Scientist: The target is a BLUF domain-containing protein from Roseobacteraceae, possibly just one domain of it: MLFFLVYRSTAVVPQRSAYEALIYLQARDRNAKKEITGYLHRECQFYVQYLEGPENVIKDLMRTIDRDWRHKDVQELFHGHVSARRFPGWDMAFTDAETSSFRARQVVLGSEPDISKASTEKILEFMDETALSEKARLMAYTK

The starting design is a minibinder of 67 residues: SAEDGKLSKEEMDEVQRLFRRPFRNEVSLGGVIRYLKAMNWTPEEQKIMDKMFVYLDRKVEKFRAAR

Predicted structure:
Amino acid sequence: MLFFLVYRSTAVVPQRSAYEALIYLQARDRNAKKEITGYLHRECQFYVQYLEGPENVIKDLMRTIDRDWRHKDVQELFHGHVSARRFPGWDMAFTDAETSSFRARQVVLGSEPDISKASTEKILEFMDETALSEKARLMAYTK
Amino acid sequence: SAEDGKLSKEEMDEVQRLFRRPFRNEVSLGGVIRYLKAMNWTPEEQKIMDKMFVYLDRKVEKFRAAR
């Protein structure tokens, strides 16, 4: 059984800044070394992140995430256990509103568009759909 | 620095070090390249990143050729 956790936070760094690039690269490197896979999304001022892997490793990592100055107001939305990875092969998938807006998608679906008020289920559905779409786009682009 | 949202030399050196880390597959590498090219680098940072993008684009071609 794998542990998973979903949290939301408020970004301190500007969208698409060099600091955000560093967050992404550090997360990918750390996750690869610790058997973690996940998905990070930035919608305006909010980060939402899904992490999955060994339970003690993710719990320890959350202490580091809580202390990271590059965001604030870290709030766990949900955690649980899964028998298989949701994002296998993604050390850290990353999207932002410029490429895949949560708000725009929820407006089309008639669902709550404010990611700070949306249910964990809707956030995870968004990540699932967007990861599939991104993988298909990247496969076509890199060919 | 943190005040202006720009990376220090040490932080920029870390970015370059993290680029050289092995990638699992061409999709993961393609995702990294696409995202990093969209960042708002300073002109000085952009010069460094352009060299790294040439390196990364070559790795994508090697993955593609190996399939």

How does it sit on the target?

Colleague: All the structures and binding outcomes here are computed estimates, and none has been measured. The binder's opening loop and first helix lie along a target helix, meeting its Tyr19, Leu22 and Leu25. In the next loop, binder Arg21 and Arg24 form salt bridges with an acidic patch made of target Asp29 and Asp91. The binder's second helix spans target Tyr24, Trp90 and Leu138, the loop after it meets target Arg16 and Ala21, and the third helix reaches the target's tail.

Scientist: What does changing binder Tyr35 to Met and Trp41 to Gln do to binding?

Colleague: It greatly weakens predicted binding relative to the start. Met35 still lies against target Tyr24 and Phe94 and adds Ala21, but loses the tyrosine's hydrogen bond to target Glu20. Trp41 covers target Ala18 and Ala21, whereas Gln41 finds no lasting contact. Either loss could matter, and this mutant cannot separate them.

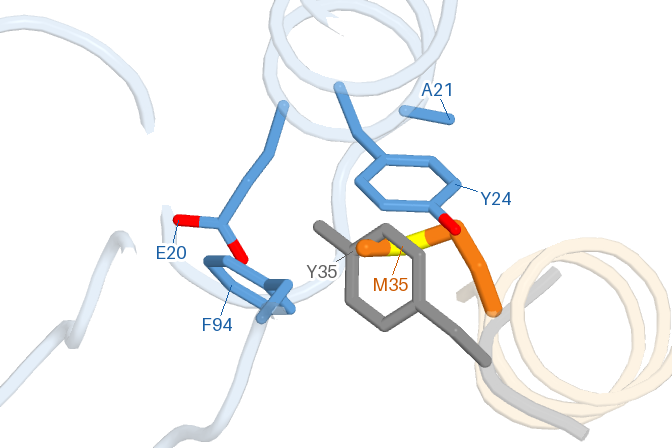
Binder Tyr35 to Met, with the old side chain gray, the new one orange, and target Glu20, Ala21, Tyr24 and Phe94 blue. Here and below, any dashes link polar atoms that lie close in one sampled model; some don't hold up in repeat predictions, and the text doesn't count them.

Scientist: Will the target be bound less tightly after binder Val27 to Ala?

Colleague: No, about equally tightly, by prediction. Valine nestles among target Trp90, Lys135, Leu138 and Met139, while alanine only grazes Trp90 and Leu138. That packing seems dispensable here, but with no gain the valine stays.

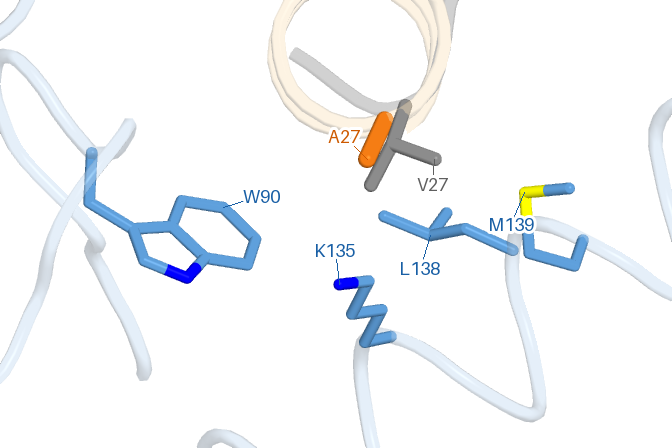
Binder Val27 to Ala, beside target Trp90, Lys135, Leu138 and Met139.

Scientist: Could you say whether binder Arg21 to Ile is a favourable edit?

Colleague: It is predicted to be strongly unfavourable. Arginine pairs with target Asp29 and Asp91, despite the nearby positive charge of target Arg28. The mutant cannot be placed reliably, so its contacts are unknown, but an uncharged isoleucine cannot make those salt bridges, which plausibly explains the drop.

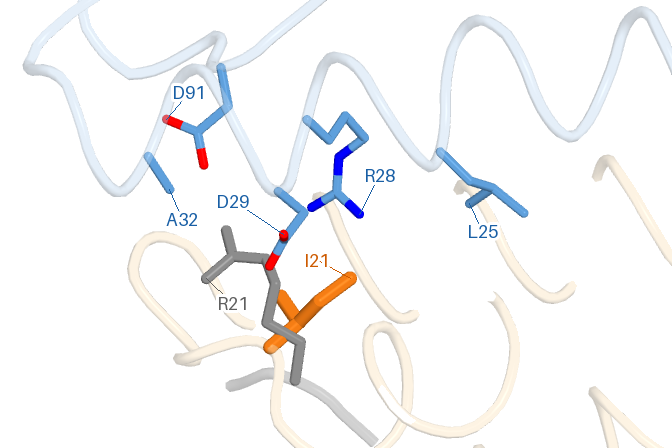
Binder Arg21 to Ile, near target Arg28, Asp29 and Asp91.

Scientist: Predict the consequence of binder Ser28 to Tyr for target engagement.

Colleague: Probably no change. This serine in the second helix only brushes target Arg28. Tyrosine rests against target Trp90 and hydrogen bonds to it, but binder Val27 loses that tryptophan and binder Glu26 loses its hydrogen bond to target Thr142. The gains and losses may cancel.

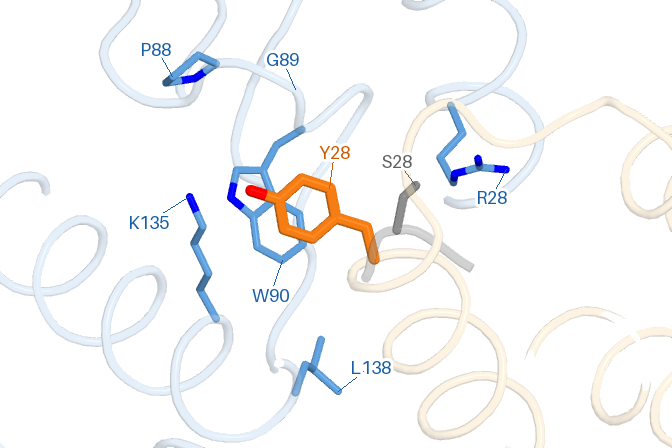
Binder Ser28 to Tyr, with target Arg28, Gly89 and Trp90 among its neighbours.

Scientist: What does binder Ser28 to Phe do?

Colleague: Nothing notable; predicted binding holds steady. The ring reaches target Gly89 and Trp90, but binder Val27 and Glu26 lose the same contacts as with tyrosine. Both aromatics appear to trade one contact for another, and the start remains the running best.

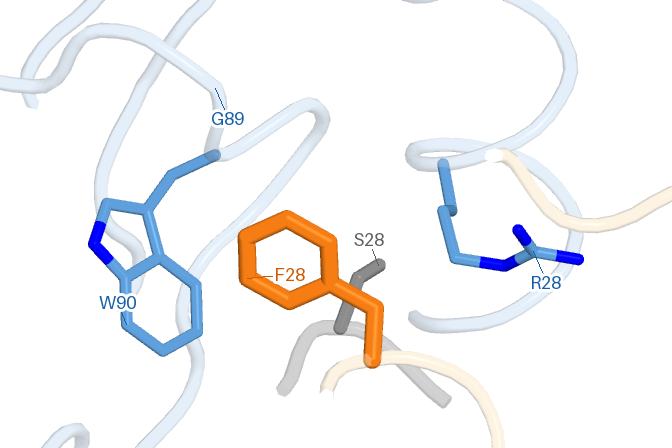
Binder Ser28 to Phe, beside target Arg28, Gly89 and Trp90.

Scientist: Will the target be held less tightly after binder Gly5 to Ile?

Colleague: Yes, far less tightly in the prediction. The glycine sits in the opening loop, scarcely meeting target Ala18 and Tyr19, and the mutant has no dependable bound arrangement. The contacts don't explain this. Perhaps the loop needs a backbone shape that glycine allows and a branched side chain resists.

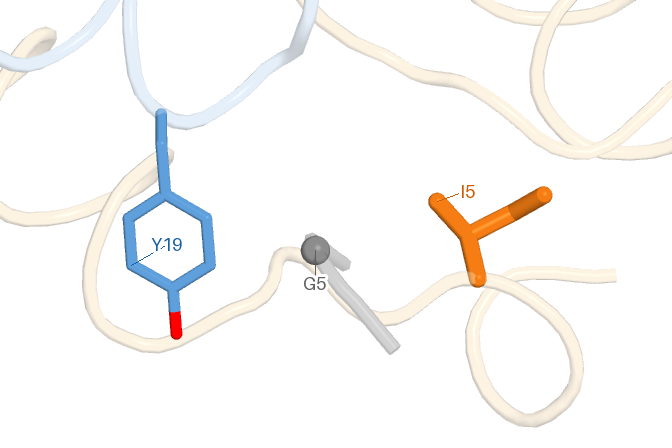
Binder Gly5 to Ile, overlaid on the earlier design's pose near target Tyr19.

Scientist: Is binder Glu11 to Lys favourable for binding?

Colleague: No, it is computed to be very unfavourable. From the first helix, glutamate hydrogen bonds to target Tyr19 and lies against that ring and target Leu22. Where the mutant sits is uncertain. Lysine reverses the charge and cannot accept a hydrogen bond, so it may disrupt the fit around the tyrosine.

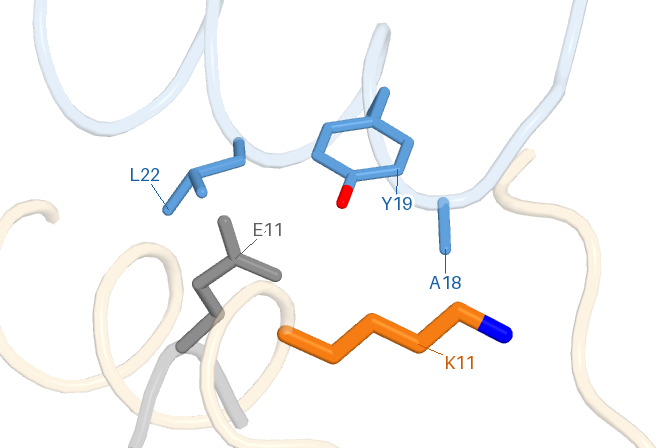
Binder Glu11 to Lys, overlaid on the earlier design's pose with target Ala18, Tyr19 and Leu22.

Scientist: What do you predict for engagement after binder Glu26 to Leu?

Colleague: Probably no change. A hydrogen bond to target Thr142 gives way to simple packing against it, while binder Phe23 and Val60 slip away from target Arg28 and Thr142, respectively. That hydrogen bond does not look essential.

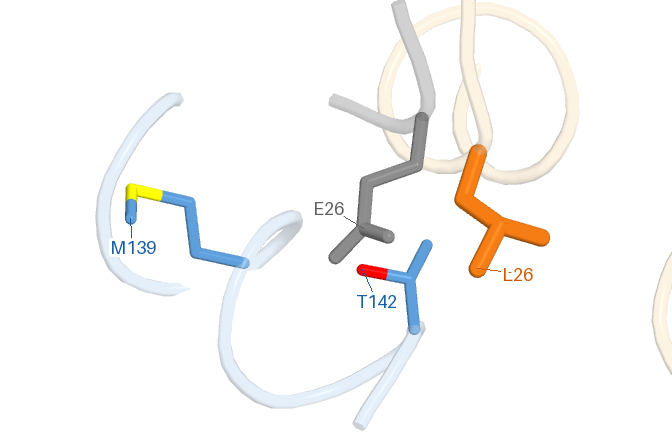
Binder Glu26 to Leu, beside target Met139 and Thr142.

Scientist: What do binder Leu18 to His and Val60 to Ala do together?

Colleague: They sharply weaken modelled binding. Leu18 fits against target Leu25, Gln26 and Asp29, and Val60, in the third helix, meets target Thr142. No trustworthy placement emerges for the mutant. A polar histidine may suit the leucine's site poorly, but neither edit is tested alone.

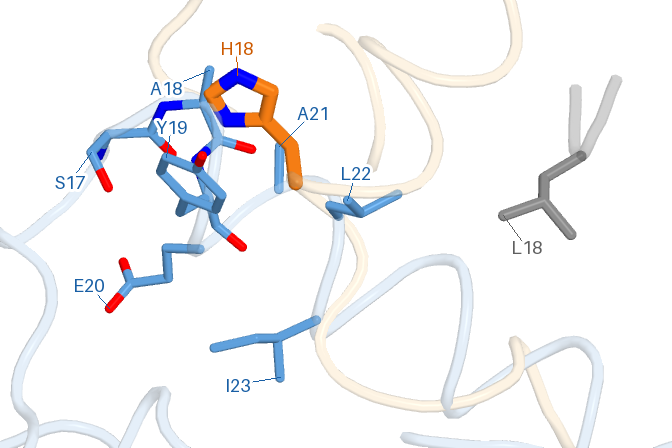
Binder Leu18 to His, overlaid on the earlier design's pose, with target residues Ser17 through Ile23.

Scientist: Will the target be bound less tightly after binder Ser28 to Gln?

Colleague: No, more tightly, by prediction, and this mutant becomes the running best. Where serine hardly reaches the target, glutamine lies against target Arg28 and Asp91 and hydrogen bonds to the aspartate. Backbone hydrogen bonds also link binder Leu18 and Pro22 to target Arg28. Since tyrosine and phenylalanine bring no gain, the benefit probably comes from a flexible amide reaching a polar partner, more than from size.

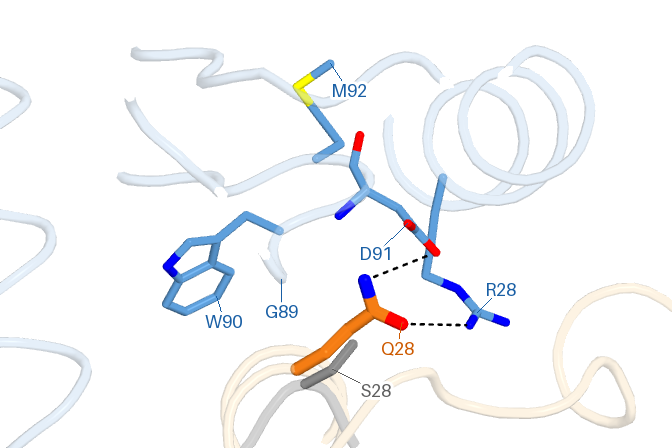
Binder Ser28 to Gln, among target Arg28, Gly89, Trp90, Asp91 and Met92.

Scientist: On that background, is binder Gly30 to Leu favourable?

Colleague: Yes, it is predicted to be favourable, and it is carried forward. Glycine offers almost nothing to target Leu138 and Thr142, whereas leucine settles against both. Binder Gln28 also gains hydrogen bonds to target Tyr24 and the backbone of target Asp91. Leucine probably buries more nonpolar surface, and it may steady the second helix better than glycine.

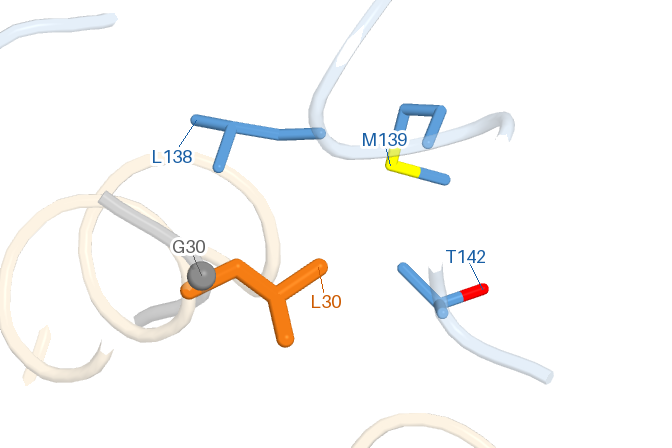
Binder Gly30 to Leu, beside target Leu138, Met139 and Thr142.

Scientist: Predict the consequence of adding binder Ala2 to Leu and Met39 to Val.

Colleague: Probably stronger engagement, and both edits join the running best. Leu2 keeps alanine's contact with target Trp69 and adds packing against target Val13 and Tyr19, though its backbone hydrogen bond to that tyrosine goes. Val39, in the loop after the second helix, retains target Arg16 and Ala21 and adds Ser17. Binder Phe19 also meets target Leu25. A snugger fit at either edited site could be responsible.

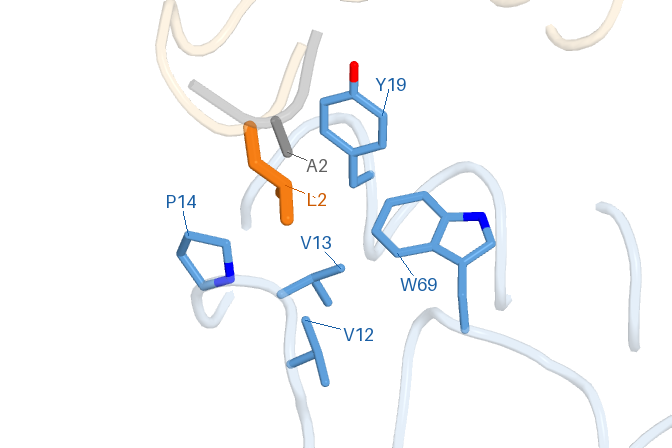
Binder Ala2 to Leu, near target Val13, Tyr19 and Trp69.

Scientist: What does binder Asn40 to Trp do to binding?

Colleague: Predicted binding stays level with the running best. Either residue makes a backbone-to-backbone hydrogen bond with target Arg16, and the large ring adds no contact. The position seems to work through its main chain, and asparagine stays.

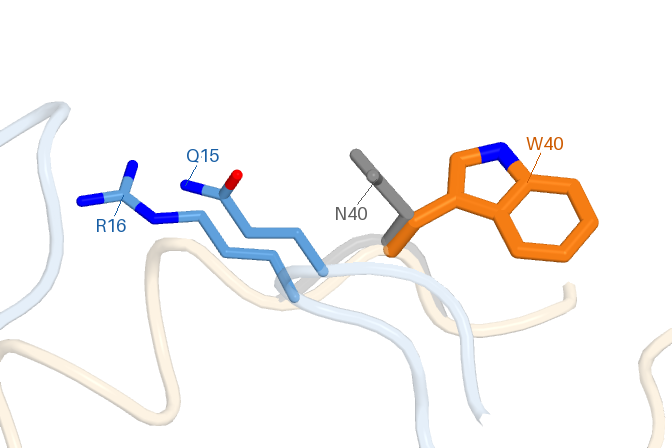
Binder Asn40 to Trp, beside target Gln15 and Arg16.

Scientist: Will the grip on the target loosen after binder Leu2 to Lys?

Colleague: No, it is expected to be about as tight. Lysine gives up packing against target Val13 and Tyr19, keeps target Trp69, and restores the backbone hydrogen bond to the tyrosine. Leucine is retained, but its extra packing seems optional, which cautions against crediting it alone for the paired gain with Val39.

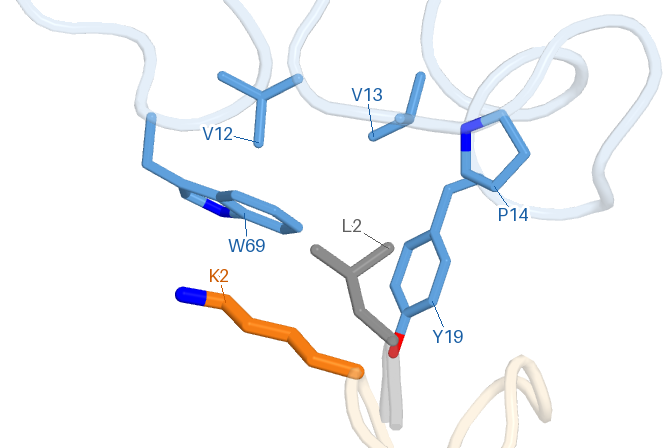
Binder Leu2 to Lys, near target Val13, Tyr19 and Trp69.

Scientist: Could you say whether binder Phe23 to Asn with Leu30 to Val is favourable?

Colleague: The pair is predicted to be unfavourable. Asn23 keeps the loop's contact with target Arg28 and adds a hydrogen bond, while Val30 keeps target Leu138 and adds Tyr141. Elsewhere, however, hydrogen bonds disappear between binder Pro22 and target Arg28, and between binder Gln28 and target Tyr24. The cost may be indirect, but the contacts do not settle the cause or which edit bears it.

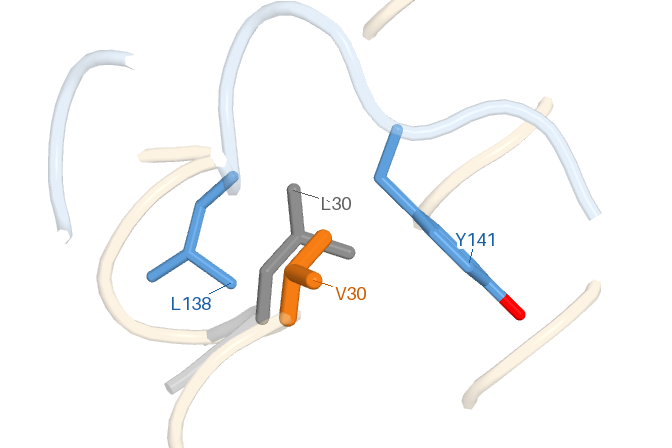
Binder Leu30 to Val, beside target Leu138 and Tyr141.

Scientist: Predict how engagement responds to binder Val32 to Phe and Tyr35 to Lys.

Colleague: Probably no change, so neither is kept. Phe32 extends valine's contact with target Tyr24 to Leu25 and Arg28. Lys35 loses the hydrogen bond to target Glu20 but stays against target Tyr24 and Phe94, adding a salt bridge to target Asp96 and a hydrogen bond to target Thr99. New partners may compensate for old ones, or one edit may mask the other.

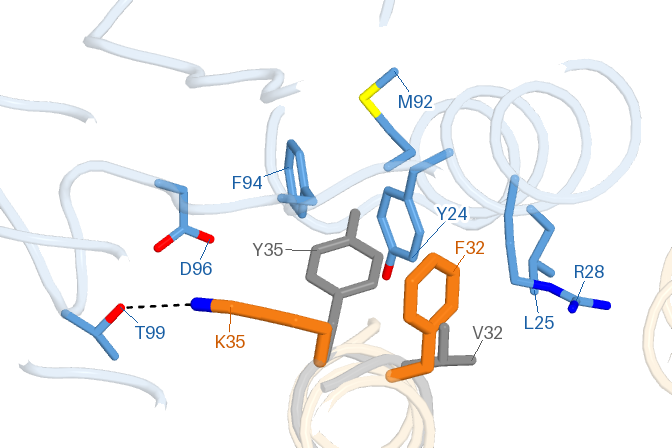
Binder Tyr35 to Lys and Val32 to Phe, with target Tyr24, Leu25, Arg28, Phe94, Asp96 and Thr99.

Scientist: What does binder Val15 to Arg do?

Colleague: Computed binding holds steady. Valine, in the first helix, leans on target Leu25, whereas arginine only skims target Ala18, Leu22 and Leu25. Some neighbouring packing goes too, while binder Leu2 gains a backbone hydrogen bond to target Tyr19. Arginine may be tolerated because it can turn its charge toward water. Valine stays.

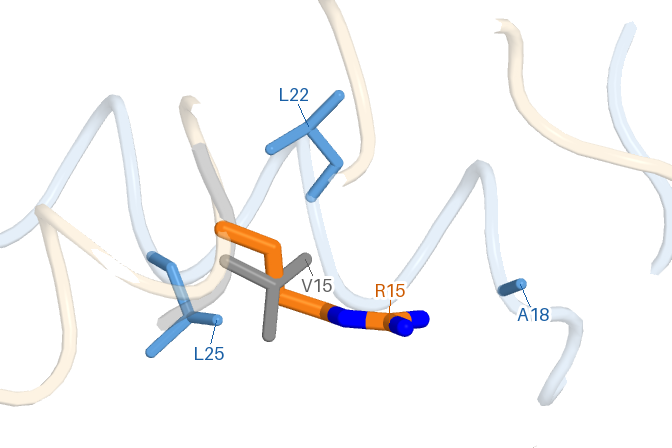
Binder Val15 to Arg, beside target Ala18, Leu22 and Leu25.

Scientist: Which design is best overall?

Colleague: The one carrying Ala2 to Leu, Ser28 to Gln, Gly30 to Leu and Met39 to Val. Its predicted binding is far better than the start's, and its interface is modelled with confidence. Its sequence is: SLEDGKLSKEEMDEVQRLFRRPFRNEVQLLGVIRYLKAVNWTPEEQKIMDKMFVYLDRKVEKFRAAR

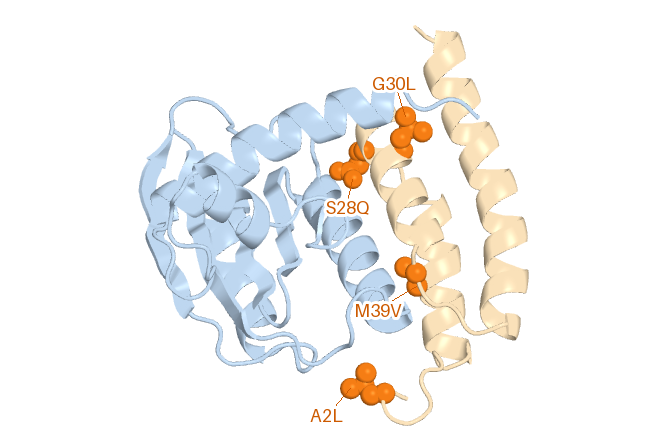
The whole final complex, with the target pale blue, the binder pale orange and the side chains that differ from the start as orange spheres.

Scientist: What does this target want from a binder?

Colleague: Along the target helix running through Tyr19, Leu25 and Asp29, the predictions favour keeping binder Gly5 in the loop, a hydrogen bond acceptor such as Glu11, and a positive Arg21 facing the target's aspartate. They favour glutamine at binder position 28, reaching toward target Asp91, where aromatic rings bring no benefit. At binder position 30, they prefer a nonpolar leucine against target Leu138 to a glycine.

Paired edits give less certain support for nonpolar or aromatic side chains at binder Leu18, Phe23 and Trp41, and for Leu2 together with Val39. Binder Tyr35 combines packing with a polar contact, a role lysine may also fill alongside Phe32. Binder positions 2, 15, 26, 27 and 40 each tolerate a quite different side chain.

The predictions argue against branched bulk at binder position 5, reversing the charge at 11 and removing the charge at 21. More tentatively, they discourage polar replacements for the large nonpolar side chains at binder positions 18, 23 and 41.